User: What is the target, and where does the binder sit?

Expert: It is a short chain dehydrogenase from Vibrionaceae. A 69-residue minibinder pairs one strand with a target strand and rests a helix and loops against the surrounding helices. All structures and outcomes here are computed, not measured.

User: Here is the target: MVNSAGVLAFGHTNISLSKLFELINVNVLSTIIACNLIAEKMKQQGFGEIYTIGSTAGLEPVPKIAAYSATKAAIVSYSQSLYSELLPFGIKVCCLCPSVVDTDMTNDGRIQNDLKIETQDLTKALNFIRSLSPSAAVSTLSIRCKTIDLES

And the starting binder: MRVYFIKDGGRYVLIIFDDDDFDDLDDDFFDDADAVIFFDPFGGDYPYSDDDDLIEIYEEFKKLVSLLR

Modelled complex:
């Protein structure tokens, strides 16, 4: 039984077991179930599109939210593997990874509107990916908030 | 987590928001879709579709997800 509660990166090691199950079941297992079910229909047709909208926390580790970051990393890896598997069937798969806004940063109020990307940015990204020619593909797309990156 | 099961011009599209930090896409993003079914395990679902295959996928998804609770 290994527990990271006493380690330097343990900031969120007090997550309850029930919350941990919820996090994994909702973020990881439900995503896989949805993808598996619809992919069977897409394979039969020879075309389809799958988009997961995750987080940059799945592309690089984020302290204080280790379990959350781990689930996002699982989704990114799953999506990238699924992209390769479904490519021969004419199916598009892309993981969109926008920046996650730290709520403590938004409490300042002075950079609130600049501190996060808008839902319109996700819509524009989806439309861009869907508009590409048949021979072009995007398997992963990172959309970062510039203000967050400057505060690093 | 929010999931959109979509049929648009005969093509299936799946969009998964695995985070609650973003609002859902605008309704006009789906204006030309043949069918859209939206699922939110914490906010309930808003099934709206006359496509039998999409409904079948959605009902099986709901059934399997309920086993995770």
């Amino acid at each position: 039984m290994v527990n990271s509660a006493g380690v330097l990166a343990f900031g969120h090691t007090n997550i309850s077991l029930s919350k941990l199950f919820e996090l994994i079941n909702v973020n990881v297992l439900s995503t896989i179930i949805a993808c598996n079910l619809i992919a069977e229909k897409m394979k039969q047709q020879g075309f389809g599109e799958i988009y997961t909208i995750g987080s940059t926390a799945g592309l690089e580790p984020v302290p204080k939210i280790a379990a959350y970051s781990a689930t996002k990393a699982a989704i990114v890896s799953y999506s990238q593997s699924l992209y390769s598997e479904l490519l021969p069937f004419g199916i598009k798969v892309c993981c969109l990874c926008p920046s996650v806004v730290d709520t403590d940063m938004t409490n300042d109020g002075r950079i609130q509107n600049d501190l996060k990307i808008e839902t319109q940015d996700l819509t524009k990204a989806l439309n861009f990916i869907r508009s590409l020619s048949p021979s072009a593909a995007v398997s992963t797309l990172s959309i970062r908030c510039k203000t967050i990156d400057l505060e690093s | 987590m929010r999931v959109y099961f979509i049929k648009d011009g005969g093509r299936y599209v799946l969009i998964i928001f695995d985070d609650d930090d973003f609002d859902d896409l605008d309704d006009d993003f789906f204006d030309d879709a043949d069918a859209v079914i939206f699922f939110d395990p914490f906010g309930g679902d808003y099934p709206y579709s006359d496509d039998d295959d999409l409904i079948e996928i959605y009902e099986e998804f709901k059934k399997l997800v309920s086993l995770l609770r």

Assess whether I16V with F61L damages binding.

Expert: It doesn't; predicted binding is stable. On the binder's pairing strand, Val16 keeps isoleucine's contact with target Thr31 and its backbone hydrogen bonds to Tyr51 and Ile53. On the binder's helix, Leu61 still covers target Ile33 and Ala34 and adds Leu37. The starting design remains the reference, the best so far, on which each round builds.

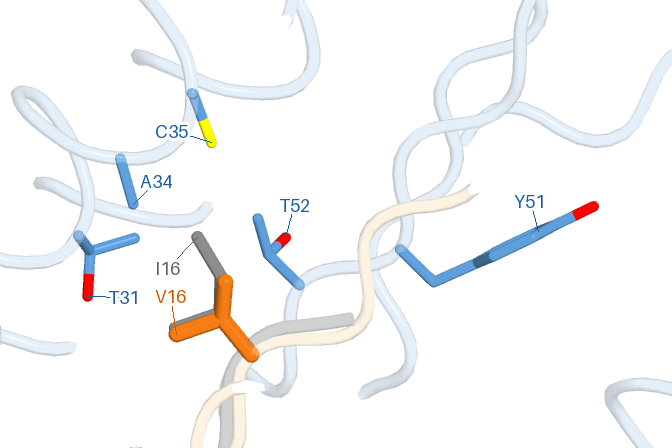
I16V near target Thr31 and Tyr51, with the old side chain gray, the new orange and target residues blue. Only one of the repeated predictions is pictured each time, with dashes for its possible hydrogen bonds; the text counts only contacts that most of the models share.

User: Could V13H with L64M weaken the interaction?

Expert: Yes, it is predicted to. Strand residue His13 hydrogen-bonds to target Glu49 but gives up valine's packing against Tyr51, and binder Arg11 loses its salt bridge to that glutamate. Helix residue Met64 keeps leucine's contacts, so the strand change seems the likelier cause.

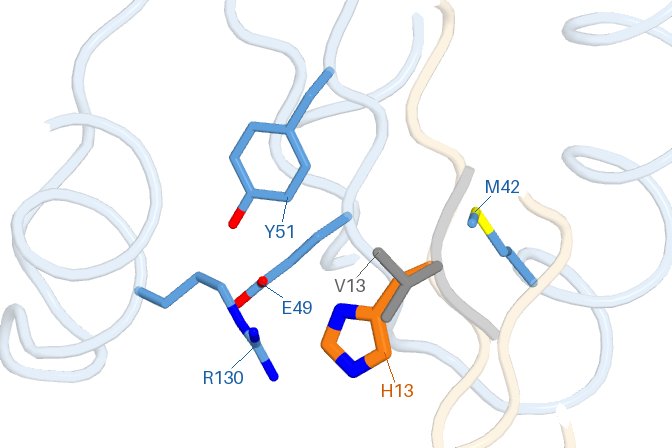
V13H beside target Glu49 and Tyr51.

User: Do L14A, D18W and L25K do anything to binding at all?

Expert: Yes, they should weaken it. Binder Leu14 fills a hydrophobic patch of target Ala34, Cys35, Ile38 and Ile50, whereas alanine reaches only Ile38. In the binder's loop, Trp18 loses aspartate's salt bridge to target Lys72 and backbone bond to Ile53, while Lys25 lets go of target Leu126.

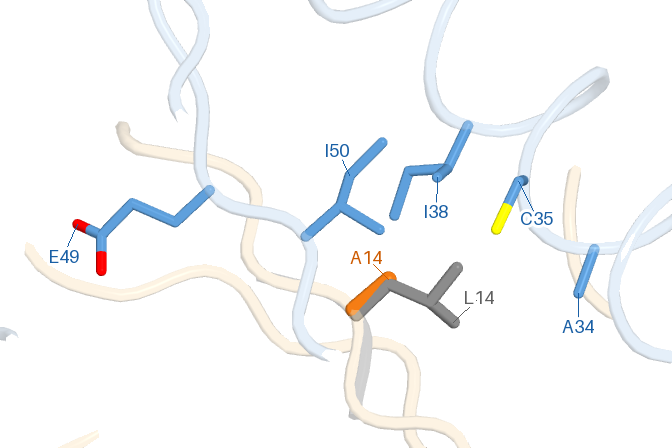
L14A among target Ala34, Cys35, Ile38 and Ile50.

User: Tell me if F29L with F42K compromises binding.

Expert: No, modelled binding is intact. Binder Leu29 keeps target Thr123 but loses Leu126, and binder Lys42 abandons phenylalanine's contacts with target Glu22 and Val26. New contacts around target Thr119 may compensate. The reference stays.

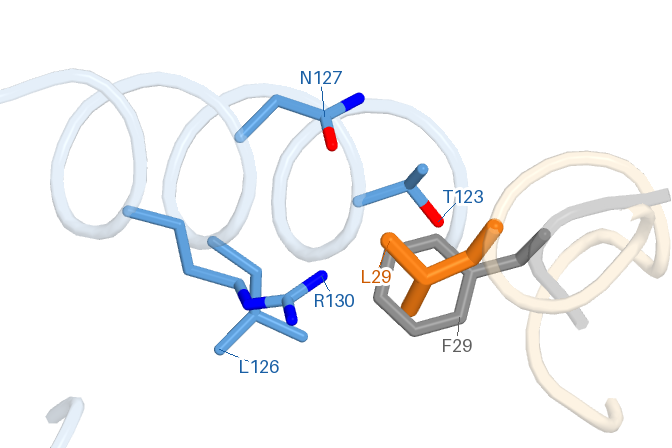
F29L near target Thr123 and Leu126.

User: Tighter or looser binding after F5N, F22Y and L64D?

Expert: Much looser, by prediction. The variant cannot be placed reliably, so its contacts are unknown. Previously, binder Phe5 met target Ala34, binder Phe22 met target Pro98, Ile117 and Leu122, and binder Leu64 met target Ile33 and Leu37. Adding polarity or charge against these nonpolar surfaces is plausibly costly.

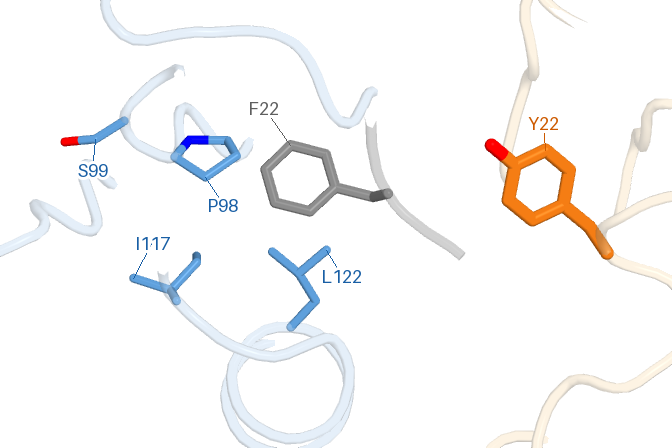
F22Y laid onto the earlier pose, near target Pro98, Ile117 and Leu122.

User: Assess whether M1F with D18K damages binding.

Expert: It does; computed binding suffers. Binder Phe1 loses methionine's contact with target Thr31. Binder Lys18 finds no lasting partner, perhaps repelled by target Lys72, which paired with the aspartate. The adjoining strand end also detaches from target Ile53.

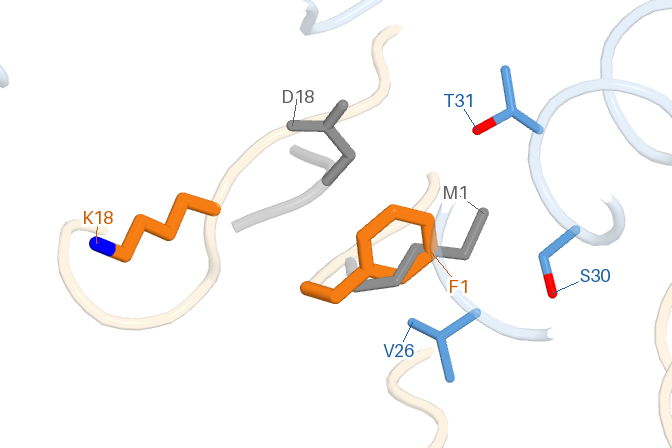
D18K and M1F, with the old binder laid onto the new pose and target Val26, Ser30 and Thr31 drawn.

User: Could D18P, F22E and F29Y weaken the interaction?

Expert: Unlikely; it is expected to stay similar. Binder Pro18 trades aspartate's polar bonds for packing against target Asn27, Ile53 and Ile75. Binder Glu22 loses phenylalanine's hydrophobic contacts, while Tyr29 adds hydrogen bonds to target Asn127 and Arg130. Gains and losses may cancel, and nothing is carried forward.

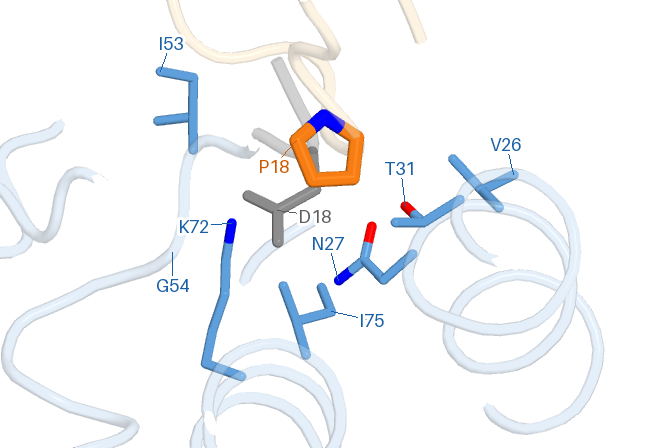
D18P among target Asn27, Ile53, Lys72 and Ile75.

User: Do G10V, F17Y and L64W affect binding at all?

Expert: Yes, predicted binding weakens sharply. No dependable pose emerges to explain why. Originally, the backbone of binder Gly10 bonds to target Gln45, binder Phe17 touches target Ile53, and binder Leu64 lies against target Ile33 and Leu37. Every replacement is bulkier, so crowding is one possibility.

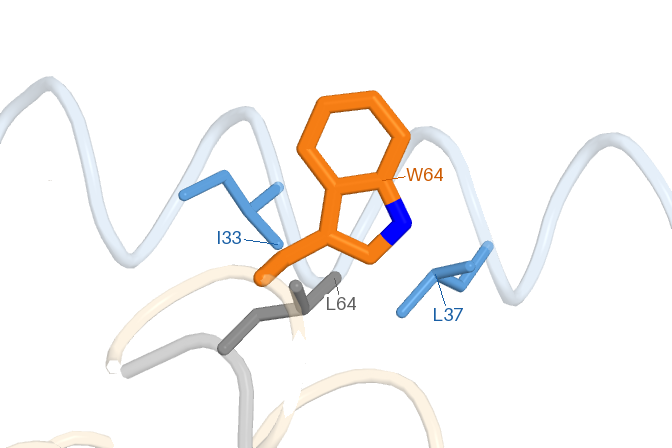
L64W beside target Ile33 and Leu37.

User: Tell me if D18Q with I57L compromises binding.

Expert: It doesn't; it is predicted to strengthen it. Binder Gln18 gives up the salt bridge but still hydrogen-bonds to target Lys72 and Ile53. It adds bonds to target Thr31 and the Asn27 backbone, and packs against Thr52 and Ile75. A longer, neutral amide may suit this partly polar pocket. Helix residue Leu57 keeps target Leu37 and Ile38 but loses Lys41. Neither substitution is isolated, and both enter the new reference.

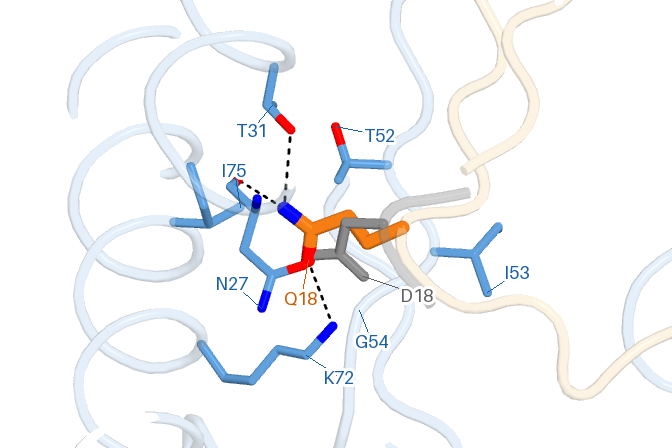
D18Q among target Asn27, Thr31, Thr52, Lys72 and Ile75.

User: Tighter or looser after Q18P and D20G?

Expert: Neither, really, in the prediction. Binder Pro18 replaces glutamine's hydrogen bonds with packing against target Asn27 and Ile53 and keeps Ile75, apparently a fair exchange. Binder Asp20 only grazed the target, leaving glycine little to lose. The reference keeps Gln18.

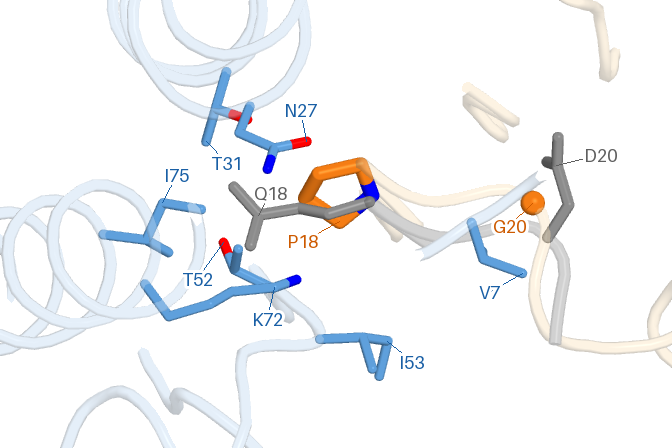
Q18P and D20G with target Asn27, Ile53 and Ile75.

User: Assess whether I16V, D21Y and F61L damage binding.

Expert: They don't; modelled binding improves. Binder Asp21 hardly reached the target, but tyrosine's broad ring lies against the target loop of Val100, Val101 and Asp102. Binder Val16 keeps its backbone bonds while losing target Thr31 and Thr52, and binder Leu61 retains phenylalanine's partners. Those two substitutions were neutral in the first round, which points to Tyr21, although the background differs. All three join the reference.

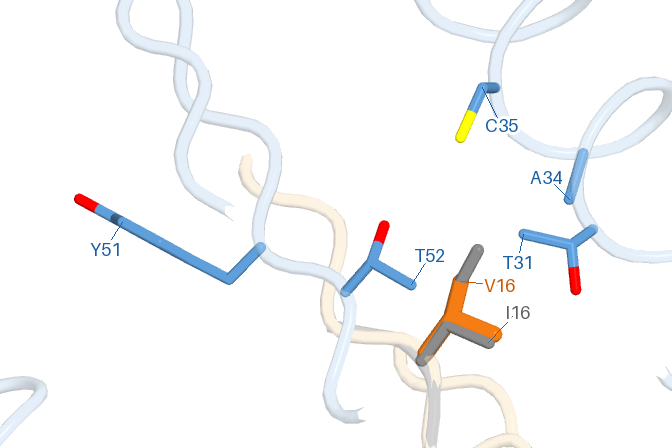
I16V near target Thr31, Tyr51 and Thr52.

User: Could I15W, V16S and Q18S weaken the interaction?

Expert: Yes, a large loss is expected. Binder Trp15 keeps target Tyr51 and adds Leu126, but the short binder Ser18, despite bonding to target Lys72, loses Thr52, Ile75 and the Ile53 backbone bond. Binder Ser16 preserves strand pairing, though serine generally favors strands less than valine does.

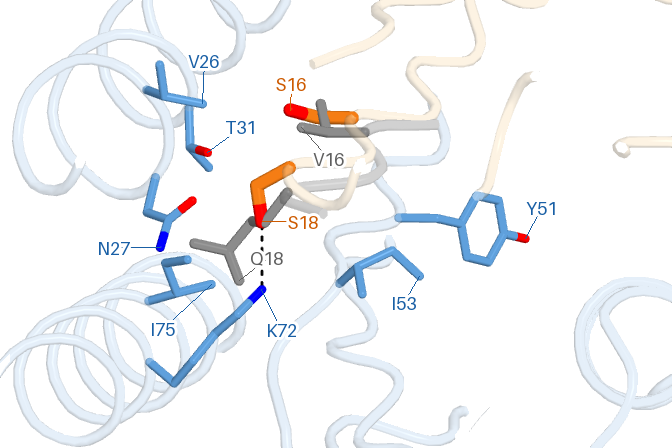
Q18S and V16S with target Asn27, Tyr51, Ile53 and Lys72.

User: Do Y12L, F17N and Q18P do anything to binding?

Expert: Yes, they greatly weaken computed binding, and the binder shifts position. Its Leu12 keeps the backbone bond to target Glu49 but loses tyrosine's packing against Ile38, Lys41, Met42 and Gln45. Binder Asn17 loses target Leu122. Binder Pro18 again drops glutamine's hydrogen bonds, but was tolerated earlier, so the missing aromatic rings are likelier causes.

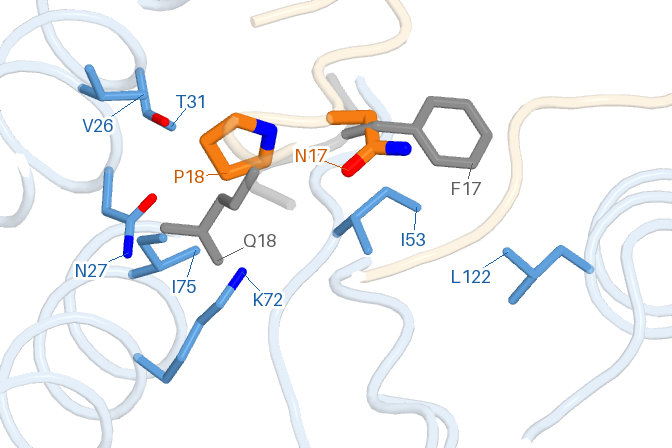
Q18P and F17N with target Asn27, Ile53 and Leu122.

User: Tell me if V13A, L14V and F17N compromise binding.

Expert: Yes, predicted binding is badly compromised. Binder Ala13 merely brushes target Glu49 and Tyr51, binder Val14 falls short of target Ala34 and Cys35, and binder Asn17 misses target Leu122. Binder Tyr12 also loses some packing. Val14 keeps its backbone bonds, suggesting that strand pairing needs side-chain support.

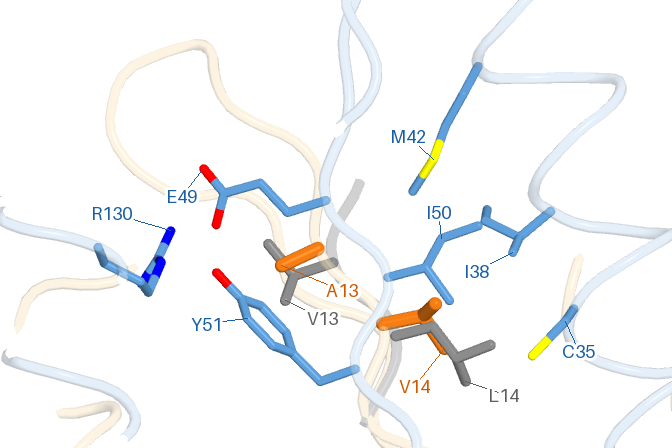
L14V and V13A with target Cys35, Ile38, Glu49 and Tyr51.

User: Tighter or looser after Q18D, L57I and L61F?

Expert: Looser, as modelled. All three restore starting residues. Binder Asp18 regains its salt bridge to target Lys72 but loses Thr52, Ile75 and the Ile53 backbone bond. Binder Ile57 keeps the same partners, and Phe61 loses target Leu37. This fits a preference for glutamine over aspartate without proving it.

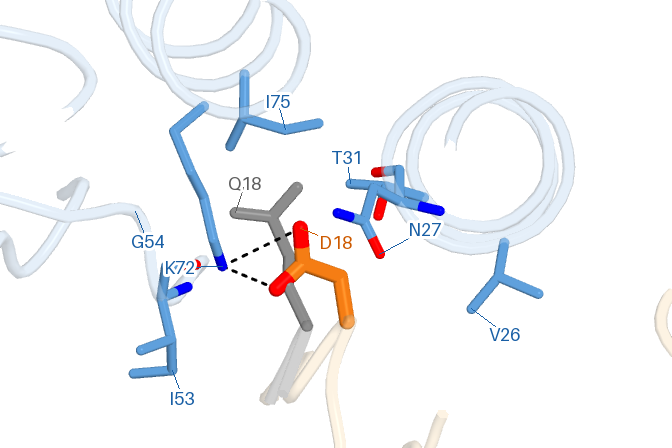
Q18D among target Asn27, Ile53, Lys72 and Ile75.

User: Assess whether L14V with F17N damages binding.

Expert: It does; predicted binding suffers. Binder Val14 loses target Ala34, Cys35 and Ile50 while picking up Met42, and binder Asn17 again loses target Leu122. The drop is smaller than when V13A accompanies them, suggesting that binder Val13 makes its own contribution.

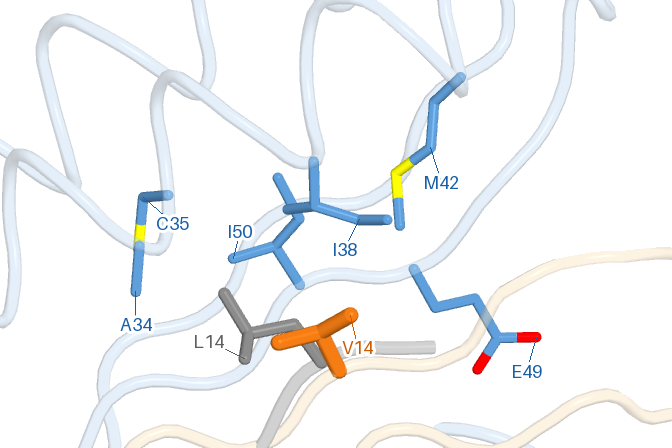
L14V among target Ala34, Cys35, Ile38, Met42 and Ile50.

User: Which design comes out best?

Expert: The one carrying I16V, D18Q, D21Y, I57L and F61L, which is predicted to bind far better than the start: MRVYFIKDGGRYVLIVFQDDYFDDLDDDFFDDADAVIFFDPFGGDYPYSDDDDLIELYEELKKLVSLLR

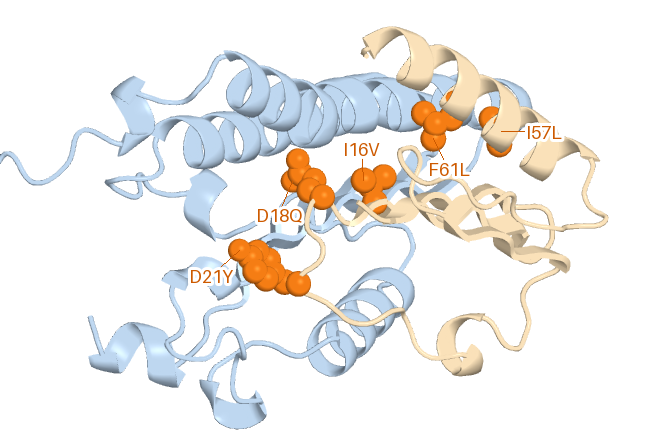
The final complex, with the target pale blue, the binder pale orange and side chains that differ from the start as orange spheres.

User: So what does this target want from a binder?

Expert: The predictions favor a strand paired with target Glu49, Tyr51 and Ile53 and supported by hydrophobic side chains: on the binder, aromatic Tyr12 and Phe17, Val13, and Leu14 with its full reach. Position 16 accepts valine or isoleucine.

In the following binder loop, they favor glutamine at 18, reaching target Asn27, Thr52 and Ile75, with proline sometimes tolerated, and tyrosine at 21 against target Val100 to Asp102. On the binder's helix, they favor leucines at 57, 61 and 64, covering target Ile33, Ala34, Leu37 and Ile38.

Because substitutions came in groups, most individual warnings are inferences. Still, the predictions argue against trimming binder positions 12 to 14, making 17 small and polar, putting lysine, tryptophan or serine at 18, and placing charge or great bulk at 64.